# Reshaping a nanobody's interface with thioredoxin

Our target is thioredoxin from Betaproteobacteria: MAIGYKTMPPQPPDYGSGPAVLEFGVDWCSHCRGAQESIGQVLGGVAGLAHYRIEDGPGRPLGRAFKIKRWPTLVFLHDGREVERLVRPVGVEPIREALDKALHPPAADDKAAAAL

Our starting nanobody, numbered sequentially along its chain, is: QVQLQESGGGLVQAGGSLRLSCAASGSISRFKYVGWYRQAPGKEREQVAGIAITGATQYADSVKGRFTISRDNDTVYLQMNSLKPEDTAVYYCAASDDDGTWPPDEMDYWGQGTQVTVSS

Computed backbone of the complex, before any changes:
């Protein structure tokens, strides 16, 4: 069964206000397939969470913009700003911790502002 | 232990074709991902095509429809058609034991490169 990574348009999508998760990968990557149970267990428990599965590869604009190097990579956003990322997460615990940061970001996020 | 060797480069007029080959000192079929990369003078190295052990292929938008990556048991090929002067570069074959690593600096094994020059 295909995971469902999709090509995205050249311009960045509107991630909306509040939490969002960008998952970069490709359907044929063994690491991506191996991570799906843990990702689904954590992210599937949040109703209405914006979760985008974005196909990456040569010349893919969003993967280039986020400097993705390995699959899967999960980028956690709040109000369109990155608050955490995970590269090849193992198990549910790191995904839960990252999701919590997207759901409940610090009142002043100096790290994210400095990175931008 | 593993050595990659490119061949098939050369000089060609715009609109022409070349076919590059990449062979390994062992078997190319052991690698989970093999890619073709290019570097023009003064430019960063970029991936133009890749092929996974499953047969799935990827292409940069700049070469899509003109270049075709393929493989047999011993060799990975890059068929380059409708060549343009902007395709002039040194072309590298690279391979990885990891099917989830994509940018050039993450590939495990590299060939020495073959020059492709496209004259107008």
């Amino acid at each position: 069964m295909a995971i469902g990574y999709k090509t995205m348009p050249p311009q960045p999508p509107d991630y909306g206000s509040g939490p969002a998760v960008l998952e970069f990968g490709v359907d044929w990557c063994s690491h991506c397939r191996g991570a799906q149970e843990s990702i689904g267990q954590v992210l599937g428990g949040v109703a209405g969470l914006a979760h985008y599965r974005i196909e990456d590869g040569p010349g893919r604009p969003l993967g280039r913009a986020f400097k993705i190097k390995r699959w899967p990579t999960l980028v956690f956003l709040h109000d369109g700003r990155e608050v955490e990322r995970l590269v090849r997460p193992v198990g549910v615990e790191p995904i839960r911790e990252a999701l919590d940061k997207a759901l409940h970001p610090p009142a002043a996020d100096d790290k994210a502002a400095a990175a931008l | 232990q593993v050595q990659l060797q490119e061949s098939g480069g050369g000089l060609v007029q715009a609109g022409g074709s070349l076919r590059l080959s990449c062979a390994a000192s062992g078997s190319i079929s052991r690698f989970k991902y093999v890619g073709w990369y290019r570097q023009a003078p003064g430019k960063e190295r970029e991936q133009v095509a890749g092929i996974a052990i499953t047969g799935a292929t990827q292409y940069a938008d700049s070469v899509k429809g003109r270049f075709t990556i393929s493989r047999d048991n011993d060799t990975v090929y890059l068929q380059m058609n409708s060549l343009k002067p902007e395709d002039t570069a040194v072309y590298y074959c690279a391979a990885s034991d990891d099917d989830g690593t994509w940018p050039p600096d993450e590939m495990d094994y590299w060939g020495q490169g073959t020059q492709v020059t496209v004259s107008s």

Every structure and binding effect here is a computational prediction, with no experimental measurement behind it.

## Y33->N and D98->G

So here's the deal with the Y33->N, D98->G variant: it's predicted to bind far worse than its parent, the starting nanobody. In the parent, Y33 in CDR1 rests against target W28, while D98 in CDR3 hydrogen-bonds to target H31 and forms a salt bridge with target R88. The swaps remove both an aromatic ring and a charge, and no reliable binding pose emerges. We keep the parent.

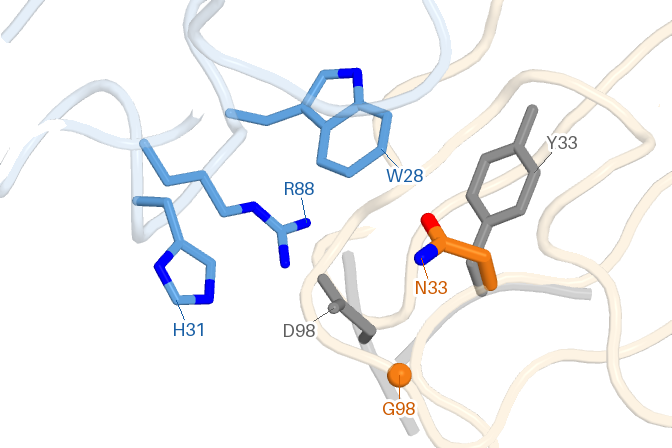
Y33->N and D98->G, with old side chains in gray, new ones in orange, and target W28, H31 and R88 in blue. Each close-up shows one of several predicted models, with close polar atoms joined by dashes; only those that persist from model to model count as bonds in the text.

## Y33->L and D98->T

Relative to the parent, Y33->L with D98->T makes the predicted interaction far weaker. Leucine is hydrophobic but lacks a flat ring, and threonine can hydrogen-bond but has no charge. The complex is again too uncertain to show what either does, so the parent stays.

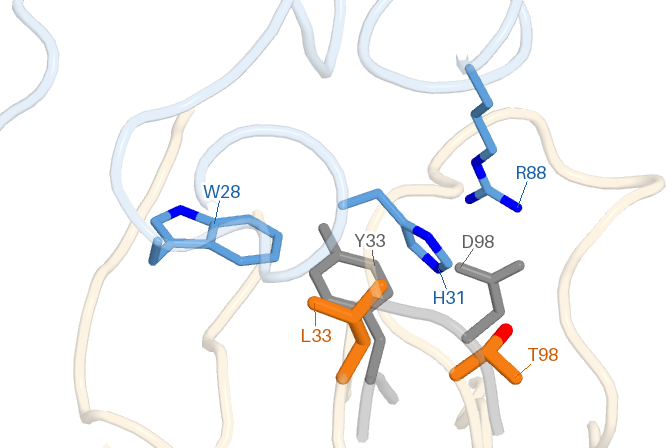
Y33->L and D98->T beside target W28, H31 and R88.

## Y33->R and D98->E

Now Y33->R with D98->E. Predicted affinity: much worse. Glutamate preserves the negative charge on a longer side chain, and arginine could in principle stack on target W28. Yet the nanobody can't be placed with confidence, and we can't say which swap is responsible. Neither is kept.

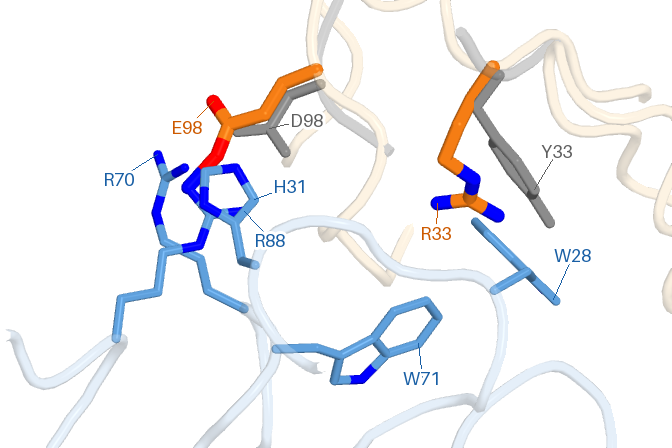
Y33->R and D98->E with target W28, H31, R70, W71 and R88.

## W102->I and P103->Y

Set the W102->I, P103->Y variant against the parent, and its computed binding is superior. Both swaps sit in CDR3. I102 still covers target G57, P58 and W71, though it gives up tryptophan's contact with target R64 and a backbone hydrogen bond to target K69. Y103 lies against K69, as proline does in the parent.

The neighbors adjust too: binder T101 now hydrogen-bonds to the K69 backbone, and binder D99 reaches target W28. Perhaps the pair lets the whole loop settle more comfortably. This becomes our parent.

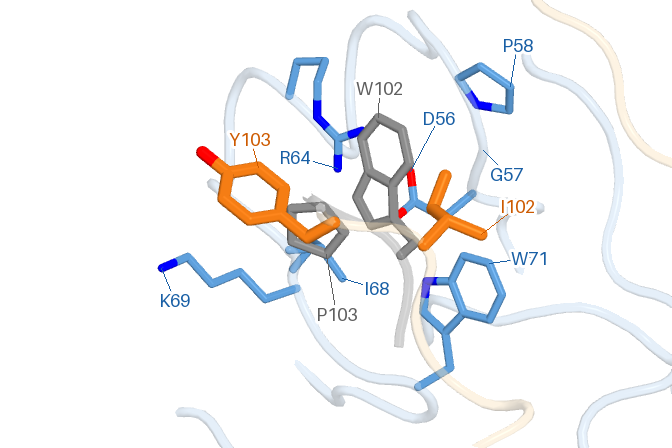
W102->I and P103->Y among target G57, P58, R64, K69 and W71.

## D98->E and Y103->N

Here's the story with D98->E and Y103->N: the variant is predicted to bind worse. E98 keeps the links to target H31 and R88. But the small N103 hardly reaches target K69, and binder D105 loses its salt bridge to that lysine. That suggests trouble around K69, without clearing the glutamate. We keep the parent.

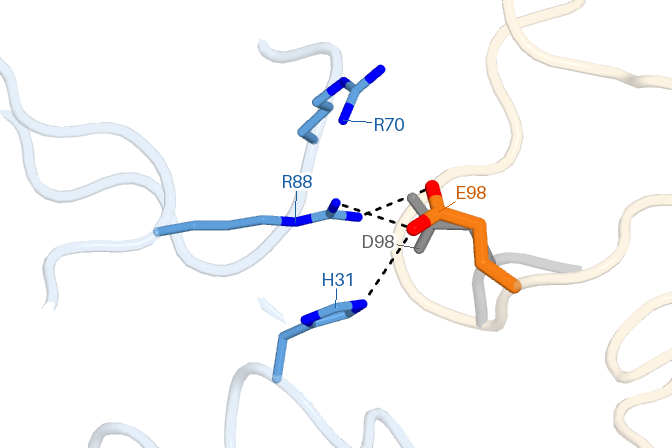
D98->E near target H31, R70 and R88.

## D98->S and D105->W

Compared with the parent, D98->S with D105->W makes the modelled interaction far weaker. Each CDR3 aspartate pairs with a positive target residue, D98 with R88 and D105 with K69. Removing both charges plausibly hurts, though there's no trustworthy structure to check. Both swaps are dropped.

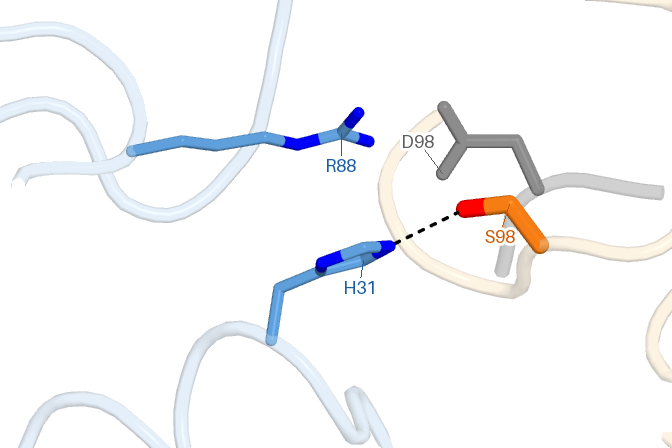
D98->S beside target H31 and R88.

## G100->A and E106->W

Take G100->A with E106->W. Expected affinity: sharply down. In the parent's CDR3, the G100 backbone hydrogen-bonds to target W71 and R88, and E106 forms a salt bridge with target R70. A methyl group might crowd that close backbone approach, and tryptophan can't replace the charge. With the pose unresolved, these remain guesses. The parent stands.

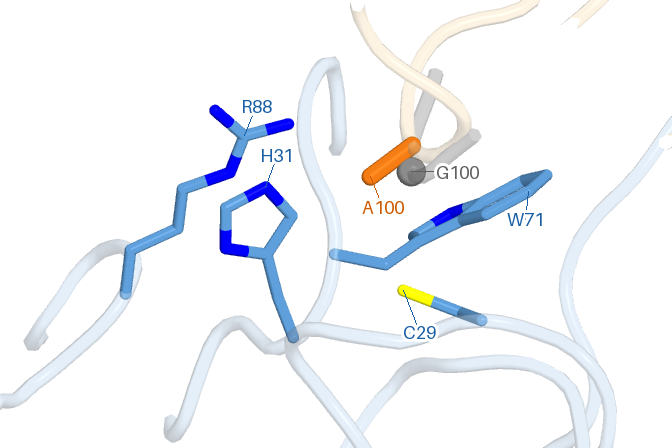
G100->A with target C29, H31, W71 and R88.

## Q58->M and I102->Y

Put the Q58->M, I102->Y variant beside the parent, and predicted binding is about the same. In CDR2, M58 keeps contact with target W28 and P58 and adds W71, but loses glutamine's hydrogen bond to the target D56 backbone. Y102 retains isoleucine's packing and adds a hydrogen bond to target R64. Gains and losses may cancel, and the parent stays.

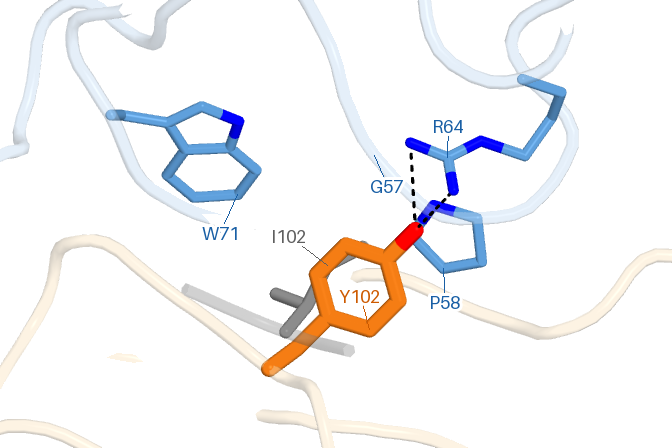
I102->Y among target G57, P58, R64 and W71.

## Y33->T and G100->S

The deal with Y33->T and G100->S is that the variant is predicted to bind far worse. The short T33 only grazes target W28, where tyrosine offers a broad face. S100 keeps the backbone bond to target W71 and presses against W71 and H31, but its bond to target R88 is gone. Binder D98 also loses its hydrogen bond to H31, so even a small side chain here may disturb its neighbors. We discard both swaps.

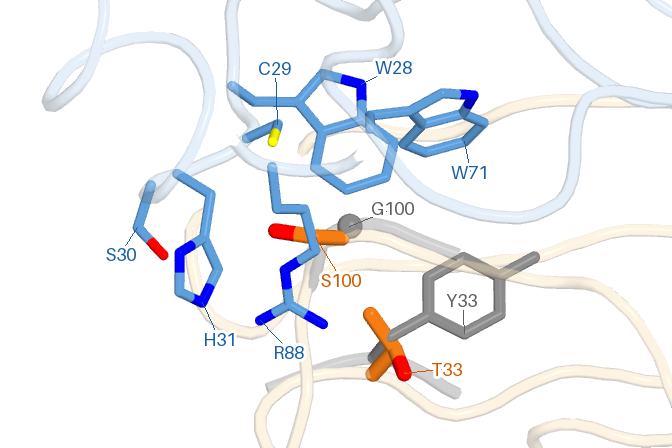
Y33->T and G100->S near target W28, H31, W71 and R88.

## T101->S and I102->Y

Relative to the parent, T101->S with I102->Y makes the predicted interaction stronger. Serine does threonine's job, bonding to the target K69 backbone and touching target R70. Y102 covers target G57, P58 and W71 and adds a hydrogen bond to the G57 backbone, something isoleucine's side chain can't offer.

Remember, though, that the same tyrosine brings no net gain alongside Q58->M. Its partner seems to matter, so the credit goes to the pair. We carry both forward.

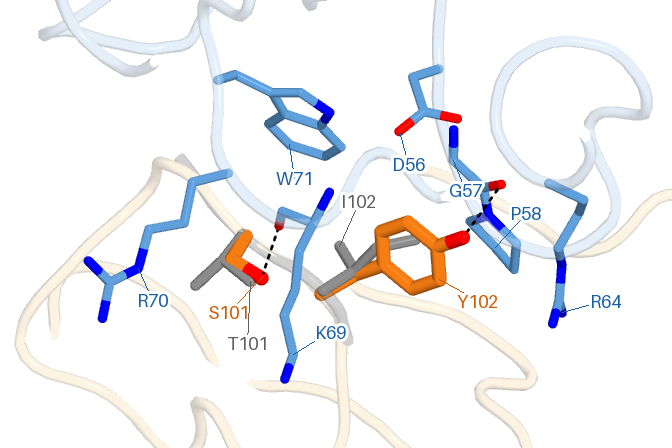
T101->S and I102->Y with target G57, P58, K69, R70 and W71.

## S101->Y and Y103->E

Next, S101->Y with Y103->E. Computed affinity: worse. Y101 still touches target R70 but loses the bond to the target K69 backbone. E103 finds a salt bridge with target R64, at the cost of tyrosine's K69 contact and its hydrogen bond to the target I68 backbone. Packing also disappears between binder Q47 and target P58, and between binder E106 and R70. The new charge pair apparently can't compensate, so the parent stays.

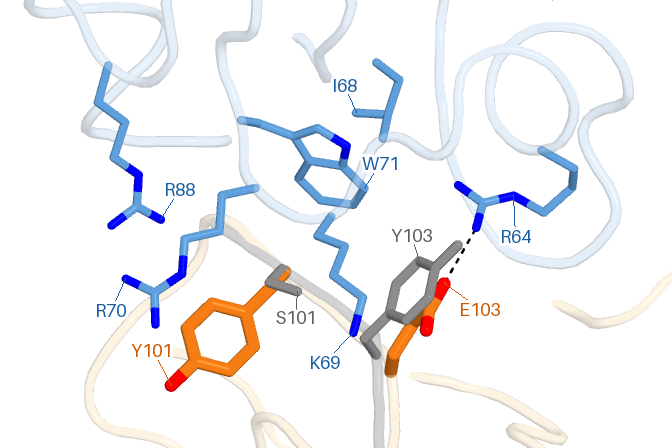
S101->Y and Y103->E beside target R64, I68, K69 and R70.

## G100->E and Y103->L

Set against the parent, the G100->E, Y103->L variant has inferior predicted binding. E100 keeps the backbone bond to target W71, touches target R70 and R88, and trades glycine's hydrogen bond to R88 for a salt bridge. L103 still meets target K69 but has no hydroxyl for target I68, and binder D105 loses its bridge to K69. Those losses may outweigh the gain. We keep neither swap.

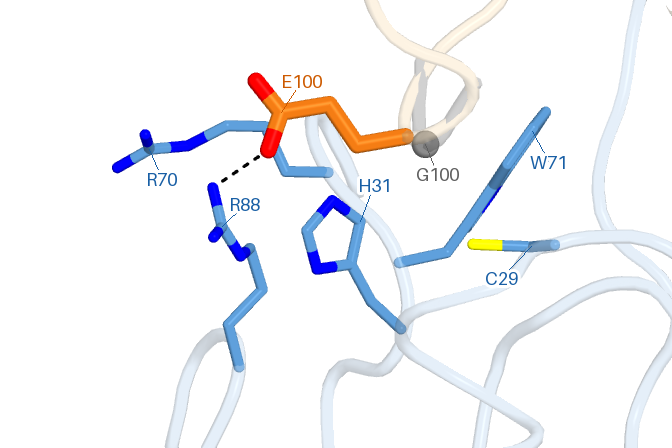
G100->E among target H31, R70, W71 and R88.

## Y59->P and D98->N

So here's what happens with Y59->P and D98->N: the variant is predicted to bind better. N98 keeps the hydrogen bond to target H31 while giving up the salt bridge to target R88, so that bridge appears dispensable here. Binder position 59, in CDR2, only skims the target before and after, while neighboring Q58 shifts its packing from target W28 to G57. The contacts don't really explain the improvement. This is our new parent.

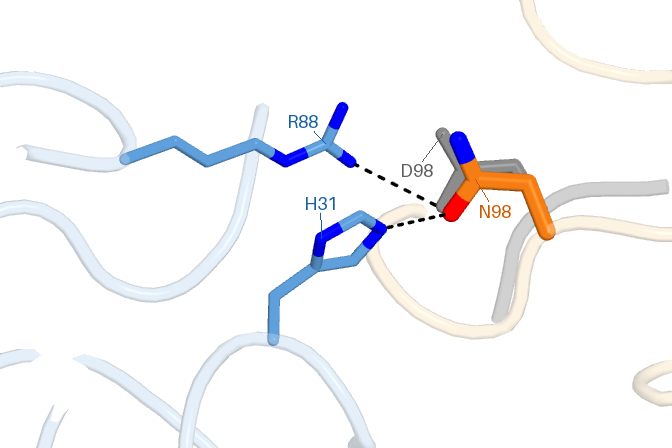
D98->N beside target H31 and R88.

## G100->E and Y103->W

Against this parent, G100->E with Y103->W makes the modelled interaction far weaker. W103 preserves the contacts with target I68 and K69 and adds R64. E100 again forms a salt bridge with target R88, and now hydrogen-bonds to target H31, while binder N98 loses its own H31 bond. Glutamate may be displacing a useful neighbor, though the contacts hardly account for so large a drop. The parent stays.

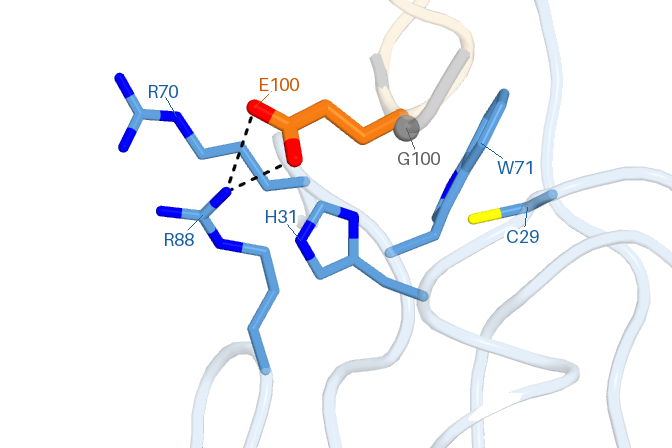
G100->E with target C29, H31, R70, W71 and R88.

## S101->R and E106->D

Consider S101->R with E106->D. Predicted affinity: much worse. Arginine brings bulk and positive charge to where serine nestles beside target K69 and R70, and aspartate shortens the acid that pairs with R70. Repulsion and lost reach are plausible, but no dependable pose confirms them. We keep the parent.

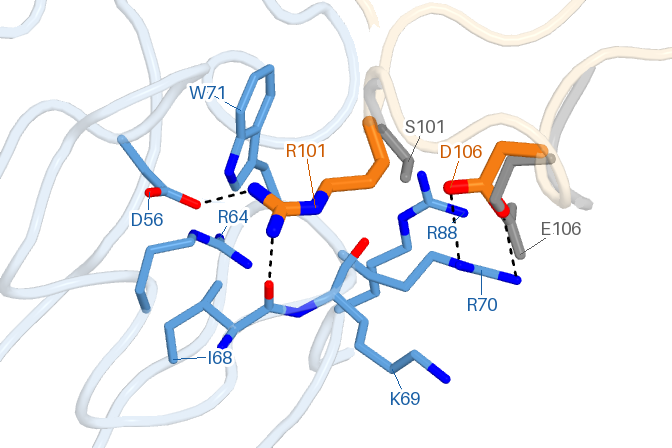
S101->R and E106->D near target K69, R70 and W71.

## N98->A and D99->T

Compare the N98->A, D99->T variant with the parent, and its computed binding is far inferior. Alanine loses the hydrogen bond to target H31 and merely brushes target S30. T99 stays against target W28 and C29, like aspartate, and adds hydrogen bonds around W28 and S30.

Farther away, binder A60 leaves target P58, binder D61 loses its salt bridge to target R60, and binder Y103 loses its bond to target I68. The local gains may come with a poorer overall fit. Neither swap is kept.

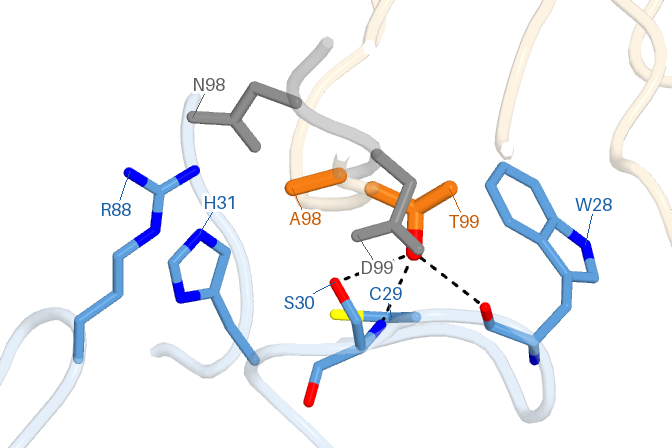
N98->A and D99->T beside target W28, C29, S30 and H31.

## What this target wants

Our best design overall is: QVQLQESGGGLVQAGGSLRLSCAASGSISRFKYVGWYRQAPGKEREQVAGIAITGATQPADSVKGRFTISRDNDTVYLQMNSLKPEDTAVYYCAASDNDGSYYPDEMDYWGQGTQVTVSS

It carries Y59->P, D98->N, T101->S, W102->Y and P103->Y, and it's predicted to bind far better than the start, with a confidently modelled interface.

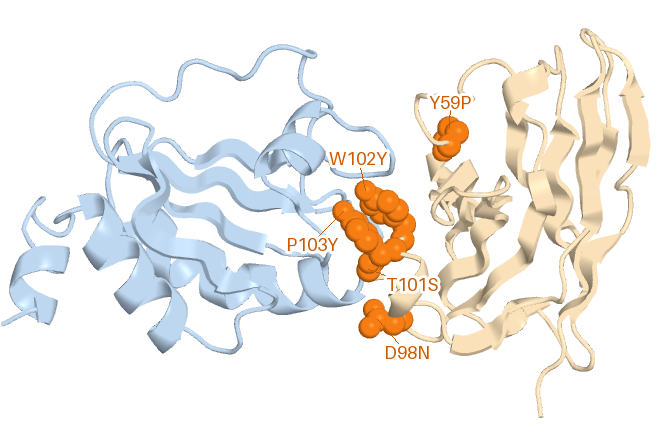
The whole final complex, with the target in pale blue, the binder in pale orange and the changed side chains as orange spheres.

The predictions favor a CDR3 that hydrogen-bonds to the target's backbone. That means aspartate at 99 for target S30, glycine at 100 for target W71, and a small hydroxyl side chain at 101 for target K69. Tyrosines at 102 and 103 combine packing with backbone bonds to target G57 and I68. At 98, a hydrogen-bonding partner for target H31 is favored, and it needn't be charged.

Around that core, the favored design keeps aromatic Y33 against target W28, and Q58 against target D56, G57 and P58. Its acids D61, D105 and E106 face target R60, K69 and R70, respectively.

The predictions discourage replacing binder Y33, adding a side chain at 100, putting bulk at 101, or disturbing the acids at 105 and 106. Every swap here comes with a partner, so these preferences are inferences. And whenever a variant gains an attractive salt bridge, check what the rest of the interface gives up for it.